Researcher: A tyrosine on one of the target's strands meets both CDR1 and CDR3 of a nanobody. That target is the ferredoxin component of 3-phenylpropionate/trans-cinnamate dioxygenase from Marinagarivorans.

Its sequence is: MAFYALAKTNELTEGFKRSIKLPSIAVLIFVHENELYIIEDRCPHMDIPLVTGTLEASGDEGAIRCRAHGIAFNLATGKAEGMWADTLNCLNAFVPVYRDYTVGIDIDDADEDRE

The starting nanobody is: QVQLQESGGGLVQAGGSLRLSCAASGSTSNIYLMGWYRQAPGKQRELVAHSFRNGNTEYADSVKGRFTISRDNAKNTVYLQMNSLKPEDTAVYYCNALSRLRNGRFRFYWGQGTQVTVSS

Backbone model:
């Protein structure tokens, strides 16, 4: 496991959104409706970056809609909404790790082969 | 759920002092930080101070040396001691808390705010 700092705790206000490229994946960290989310910055449908998508209210759960084909994903479950729910993988979500002034993620660093 | 209740705001002359309090209630065992933000009319909400569970703190540059945040973990209460107040400190002061939910997600909670007015 390696820790990757993604944001300062003091910048995590409503509407904050940042895409960060890590060695093996890109991650999207954002605050929507007072809740912090960290997901892979990749739409499950066609790998389009989700940073270009739209955050929507969906009751108390929220959704992110991919720009390319308009597929929305529920932020609480990661599941695609509507007809896509049974055909697409869920969002790849990460558990936030809090270290005082920073928030980030721990990920498996098995892919840090540099060659 | 976490509920936050601020108190201690008011009107004070420049150079004076106030102490704000914020009591947290509800599911308080997973609060990772408590703190204060402020918002003046027509401006964005800005950090004033954070108090982390481990005792570390941080402050906005504009208040360093004048404001002190402290925390009573037994009461789940955070305090902001505000000294050497200036008219530019006039704002609504909001308590906030960051709490871990089930499944590892984090949620921010906000109080209703308390007005601080600093006059010449």
């Amino acid at each position: 496991m390696a820790f990757y700092a993604l944001a300062k705790t003091n910048e995590l206000t409503e509407g904050f959104k940042r895409s960060i490229k890590l060695p093996s994946i890109a991650v999207l960290i954002f605050v929507h409706e007072n809740e912090l989310y960290i997901i892979e910055d990749r739409c499950p449908h066609m790998d389009i970056p989700l940073v270009t998508g739209t955050l929507e209210a969906s009751g108390d759960e929220g959704a992110i809609r991919c720009r390319a084909h308009g597929i929305a994903f529920n932020l609480a479950t990661g599941k695609a909404e509507g007809m896509w729910a049974d055909t697409l993988n869920c969002l790849n979500a990460f558990v936030p790790v809090y270290r005082d002034y920073t928030v980030g993620i721990d990920i498996d660093d098995a892919d840090e082969d540099r060659e | 759920q976490v509920q936050l209740q601020e108190s201690g705001g008011g009107l004070v002359q420049a150079g004076g002092s106030l102490r704000l309090s914020c009591a947290a209630s509800g599911s308080t065992s997973n609060i990772y930080l408590m703190g204060w933000y402020r918002q003046a009319p027509g401006k964005q909400r800005e950090l004033v101070a954070h108090s982390f569970r481990n005792g570390n703190t941080e402050y906005a540059d504009s208040v360093k040396g004048r404001f002190t945040i402290s925390r009573d973990n037994a009461k789940n209460t955070v305090y902001l001691q505000m000294n050497s107040l200036k008219p530019e400190d006039t704002a609504v002061y909001y308590c906030n808390a960051l709490s871990r939910l089930r499944n590892g997600r984090f949620r921010f909670y906000w109080g209703q705010g308390t007005q601080v007015t600093v006059s010449s």

Modeller: Every structure and outcome here is computed, with no measured affinity behind it. Numbering runs sequentially along each chain, without an antibody scheme.

Researcher: How would R105→M in CDR3 change engagement with the target?

Modeller: It greatly weakens predicted engagement. The arginine forms a salt bridge with target E35, and with neutral methionine the binder cannot be placed reliably. The lost charge may be why. The starting design remains the running best.

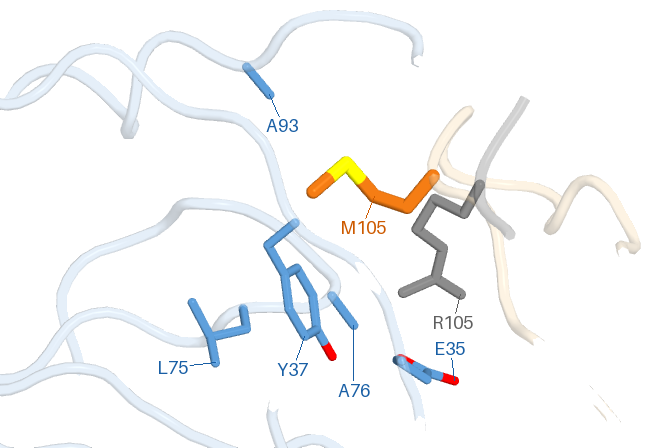
R105→M near target E35, Y37 and A76, with the old side chain gray, the new one orange and target residues blue. These views use one predicted model apiece and draw its polar contacts as dashes; the discussion ignores those that don't recur across predictions.

Researcher: Could L101→R, also in CDR3, cost some grip?

Modeller: No, the predicted grip tightens. Leucine only grazes target E35, whereas arginine lies against it and forms a salt bridge, a likely source of the gain. Binder R105 adds a hydrogen bond to the backbone of target A76, though binder Y32 eases off target Y98. The swap is kept.

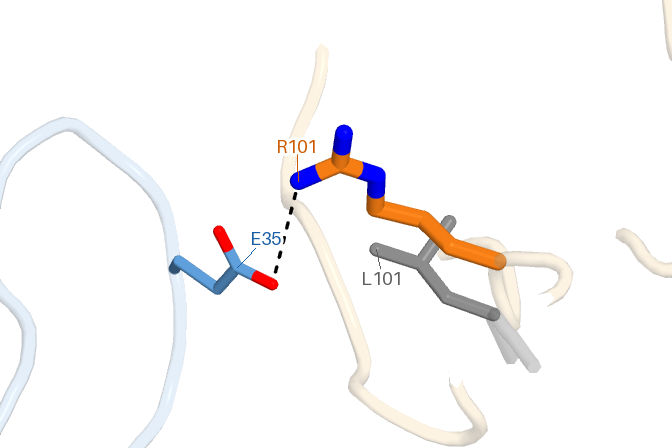
L101→R beside target E35.

Researcher: Does R105→I leave binding unchanged?

Modeller: No, predicted binding falls sharply. Arginine now rests against target E35, Y37 and A76 and makes that hydrogen bond, while the variant has no dependable placement. Isoleucine probably lacks the reach and polarity, so arginine stays.

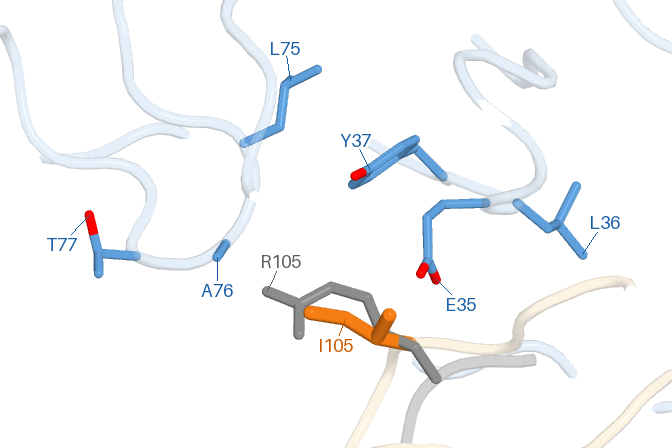
R105→I near target E35, Y37 and A76.

Researcher: Weaker or stronger with F108→L in CDR3?

Modeller: Weaker, as modelled. The backbone hydrogen bond with target N34 survives, but the side chain trades target L12 for V31, and binder W110 gains contact with target T13. The smaller leucine may fill this hydrophobic patch less well in this design. The variant is set aside.

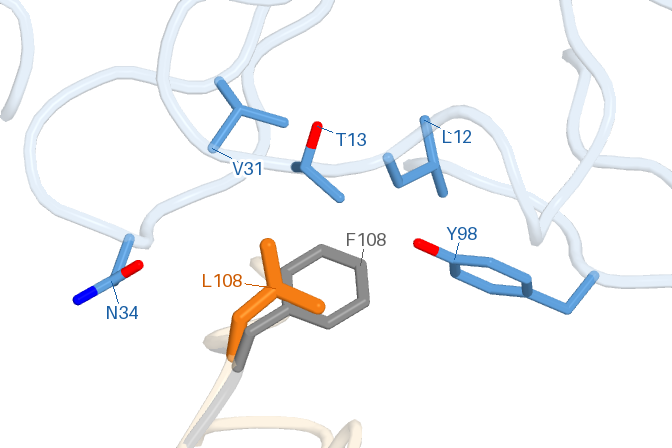
F108→L among target L12, V31 and N34.

Researcher: How would F106→Y in CDR3 affect engagement?

Modeller: It weakens predicted engagement. Either residue pairs backbones with target L36 and touches target P96 and Y98. Binder Y32 gains contacts with target Y98 and D100, while binder R107 loses target N34. These shifts don't clearly explain the drop, and phenylalanine stays.

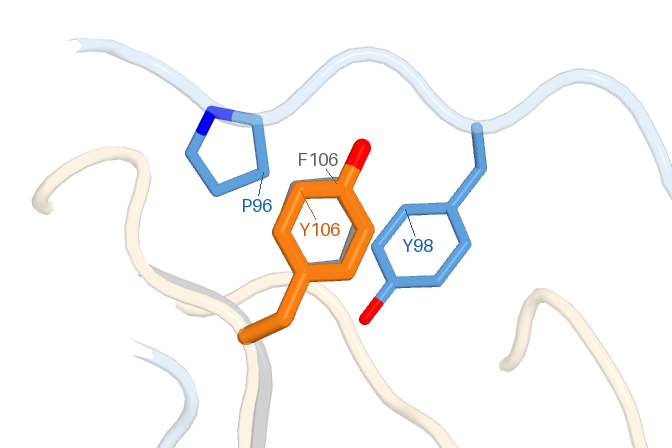
F106→Y beside target P96 and Y98.

Researcher: Could T57→N in CDR2 loosen the grip?

Modeller: Yes, it is expected to loosen. Both residues make a backbone hydrogen bond to target Y101, so the contacts offer no explanation. Threonine is retained.

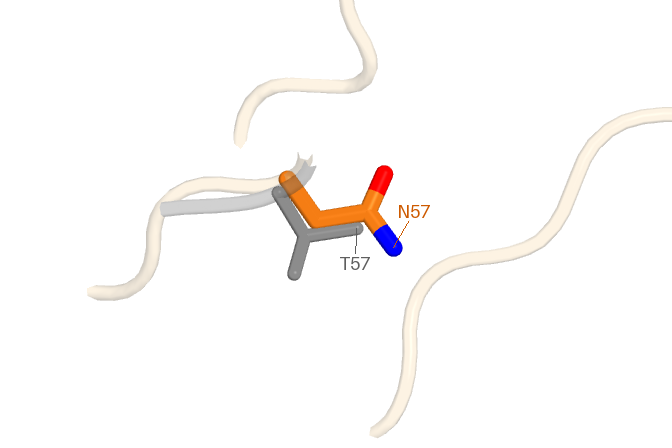
T57→N, with no target residue close enough to draw.

Researcher: Is binding unchanged by F52→M in CDR2?

Modeller: No, computed binding drops steeply. The ring lies against D100 and Y101 in a target loop, and the methionine variant finds no convincing fit. A flexible chain may replace that flat surface poorly. Phenylalanine remains.

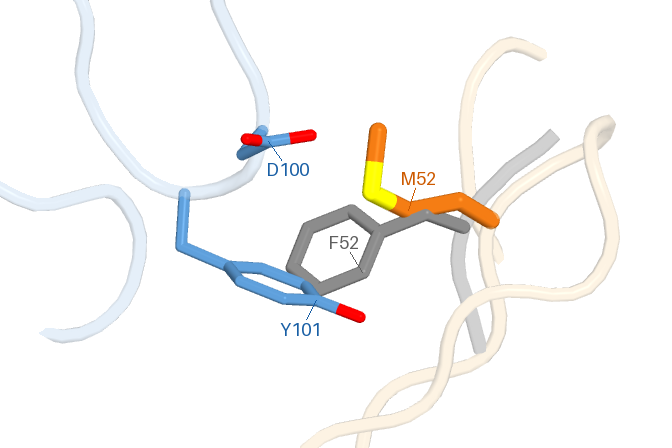
F52→M beside target D100 and Y101.

Researcher: Weaker or stronger with T57→D?

Modeller: Much weaker in the prediction, so it is dropped. Threonine's backbone bonds to target Y101, but with aspartate the binder's placement is uncertain. Since asparagine also fares worse, threonine's branched shape may support the local backbone.

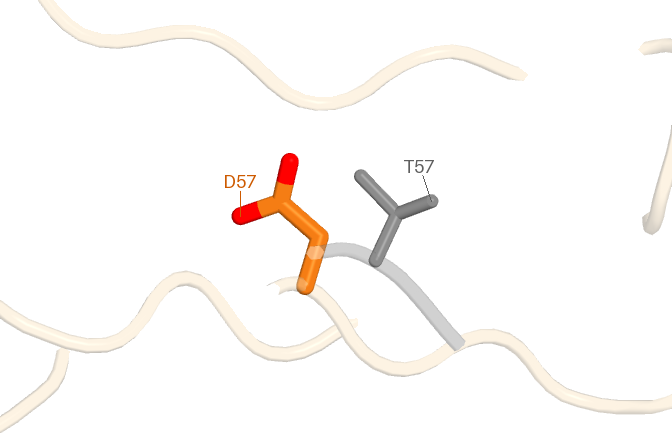
T57→D, with no target residue near enough to show.

Researcher: What would Y32→L in CDR1 do to engagement?

Modeller: It strengthens predicted engagement. Tyrosine only brushes target Y98, whereas leucine settles against it and adds a backbone hydrogen bond, perhaps because a smaller side chain allows a closer approach. Binder F106 gains target L36 and V103, and binder Y37 bonds to the backbone of target N10. Binder N56 loses its bond to target D100, and binder R107 its contact with target N34. This becomes the running best.

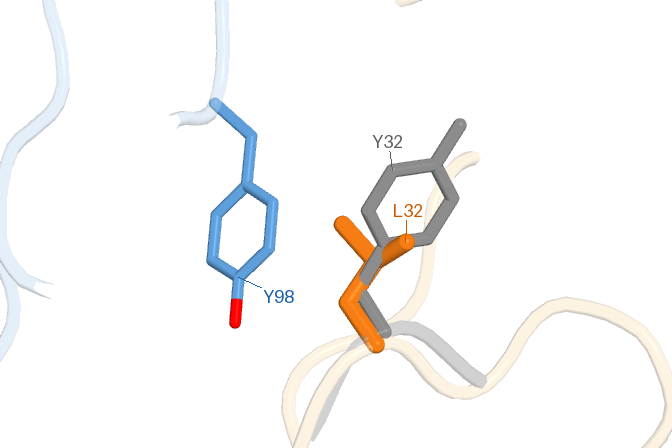
Y32→L beside target Y98.

Researcher: Could G104→Y in CDR3 cost some grip?

Modeller: Yes, the modelled grip loosens greatly. Glycine skims target V95 and P96, and the variant has no trustworthy placement. A bulky ring may not fit, or the loop may need glycine's flexibility. Glycine stays.

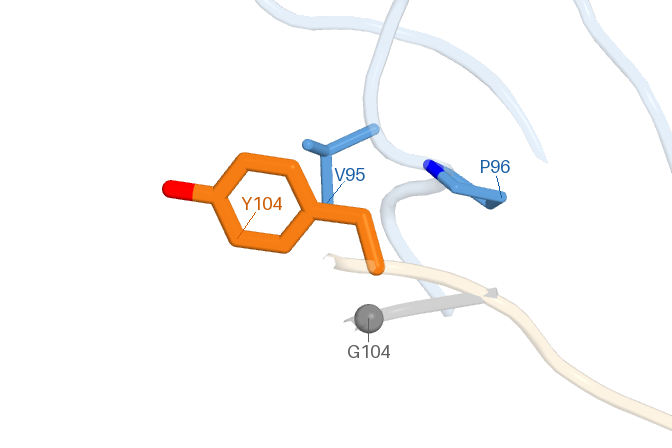
G104→Y laid onto the earlier design's pose, near target V95 and P96.

Researcher: Does H50→T in CDR2 leave binding as it is?

Modeller: No, predicted binding goes far down. Histidine leans on T9 and N10 in a target helix, while threonine, probably too short, makes no lasting contact. Histidine is retained.

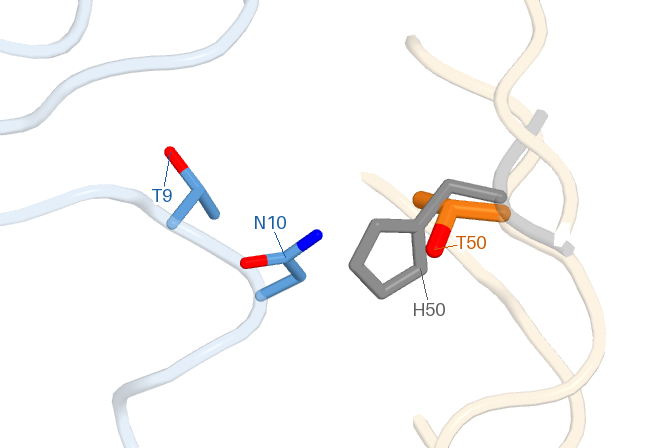
H50→T near target T9 and N10.

Researcher: Weaker or stronger with R107→Y in CDR3?

Modeller: Far weaker, by prediction. A salt bridge with target E35 goes, and no reliable arrangement emerges. This again suggests that positive charge suits that spot, and arginine stays.

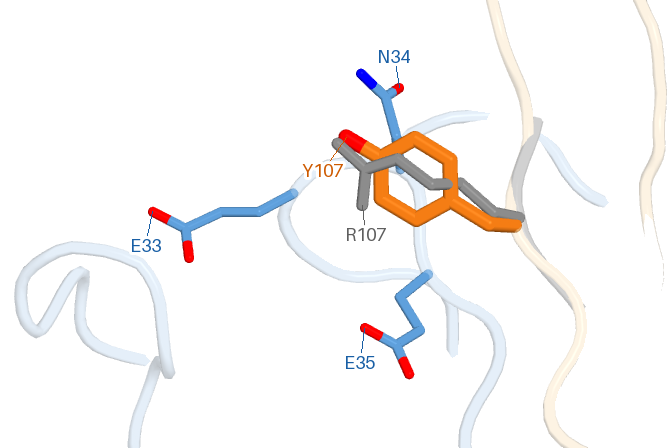
R107→Y near target E33, N34 and E35.

Researcher: How would E58→M in CDR2 change engagement?

Modeller: It severely weakens computed engagement. Glutamate rests against target Y101, and the variant cannot be positioned with confidence. That contact alone hardly explains so large a loss. The swap is discarded.

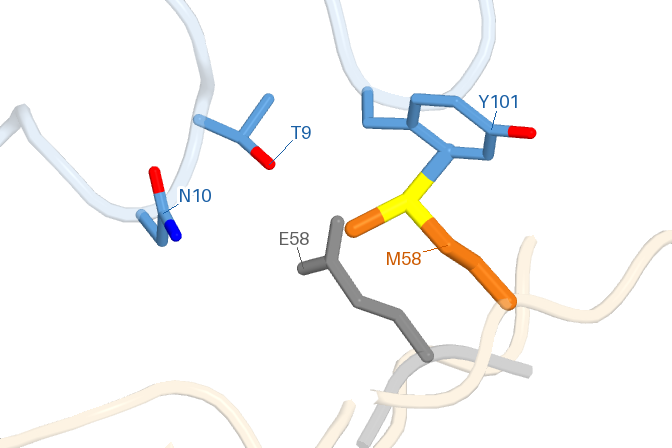
E58→M near target T9, N10 and Y101.

Researcher: Could H50→Q cost the binder grip?

Modeller: Yes, the predicted grip loosens. Glutamine replaces packing against target T9 and N10 with a hydrogen bond to T9. Binder L33 also reaches target T9, and binder N56 regains its bond to target D100. The ring apparently covers this helix better than either replacement, and it stays.

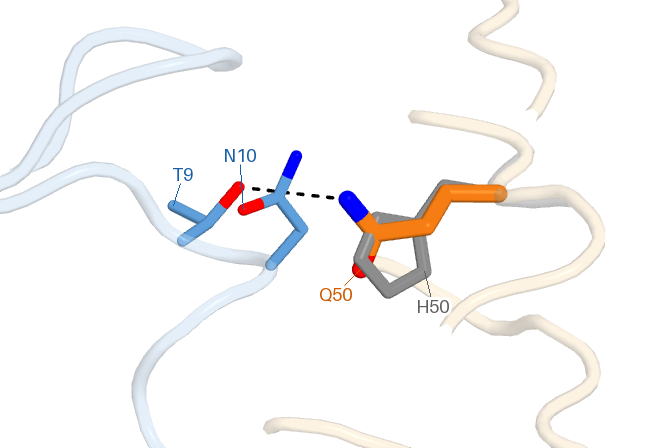
H50→Q beside target T9 and N10.

Researcher: Does F108→L leave binding unchanged in the current running best?

Modeller: No, predicted binding goes up. Leucine now preserves phenylalanine's contacts with target L12, V31 and N34, including the backbone bond. Binder L33 gains target T9 and binder F106 gains target V97, though binder Y37 loses its bond to target N10. Only Y32→L distinguishes this from the earlier attempt, so that swap may seat the binder in a way that suits leucine here. This is the new running best.

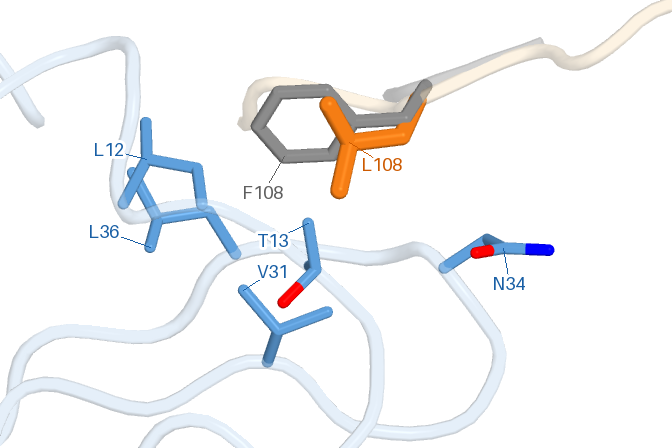
F108→L among target L12, V31, N34 and L36.

Researcher: Weaker or stronger with F106→Y on this background?

Modeller: Much weaker, as computed. Tyrosine keeps the backbone pairing with target L36 but loses target V97 and V103, and binder R105 slips off target E35. The hydroxyl may be unwelcome in these largely nonpolar surroundings, which would fit both attempts. Phenylalanine stays.

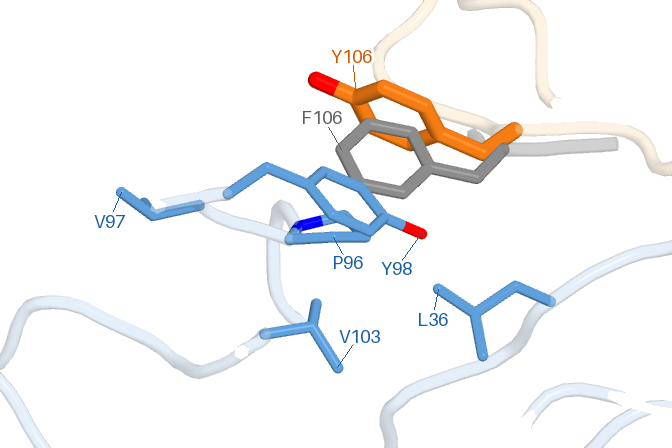
F106→Y among target L36, P96, V97, Y98 and V103.

Researcher: How would L98→Y in the binder's CDR3 alter engagement?

Modeller: It greatly weakens predicted engagement. Tyrosine keeps leucine's contact with target Y98 and adds target T9 and L12, while binder Y37 regains its bond to target N10. But binder L33 loses target T9 and binder L108 loses target V31, suggesting that the ring crowds its neighbours. Leucine remains.

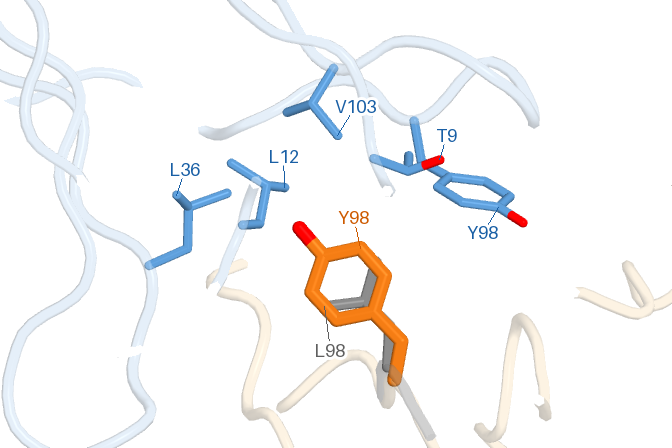
Binder L98→Y near target T9, L12 and Y98.

Researcher: Could F52→D loosen the grip?

Modeller: No, the predicted grip stays about the same. Aspartate gives up target D100 but touches and hydrogen-bonds to target Y98 and Y101, the latter through the backbone. Binder L33 gains both tyrosines and binder H50 a backbone bond to target Y101, while H50 loses target N10 and binder L32 loses target Y98. The changes seem to cancel, and the running best stands.

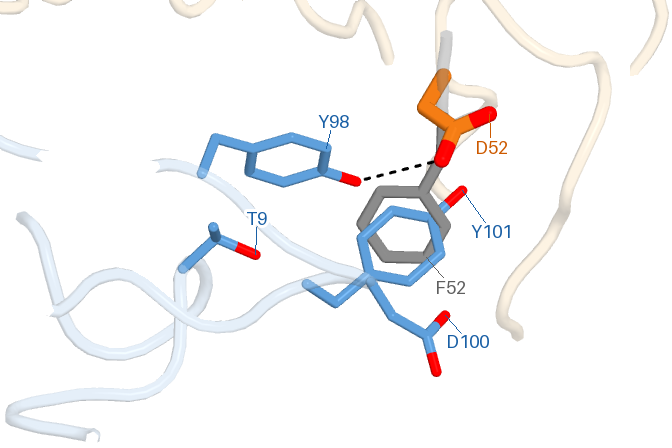
F52→D near target Y98, D100 and Y101.

Researcher: Which design is best overall?

Modeller: The one carrying L101→R, Y32→L and F108→L. It is predicted to bind far better than the start, with a confidently modelled interface.

Its sequence is: QVQLQESGGGLVQAGGSLRLSCAASGSTSNILLMGWYRQAPGKQRELVAHSFRNGNTEYADSVKGRFTISRDNAKNTVYLQMNSLKPEDTAVYYCNALSRRRNGRFRLYWGQGTQVTVSS

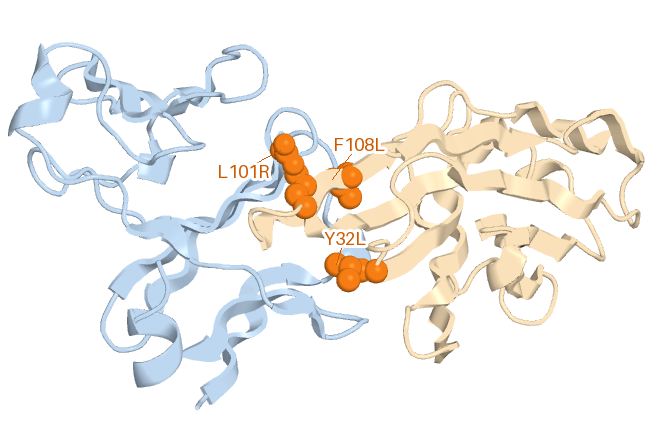
The final complex, with the target pale blue, the binder pale orange and side chains that differ from the start as orange spheres.

Researcher: What does this target want from a binder?

Modeller: The predictions favor arginines at binder positions 101, 105 and 107 around target E35. They also favor nonpolar side chains where CDR3 pairs backbones with target L36 and N34: phenylalanine at binder 106, and leucine at 108 once 32 is leucine too. Binder L32 and L98 suit target Y98, and binder H50 suits the helix at target T9 and N10. Near target Y101, they favor keeping binder T57, E58 and F52, although aspartate at 52 does about as well through different contacts.

They argue against tyrosine at binder 98, 104, 106 or 107, against methionine at 52 or 58, and against hydrophobic replacements at 105. Extra contacts alone do not ensure better predicted binding, and a swap that loses on one background can win on another.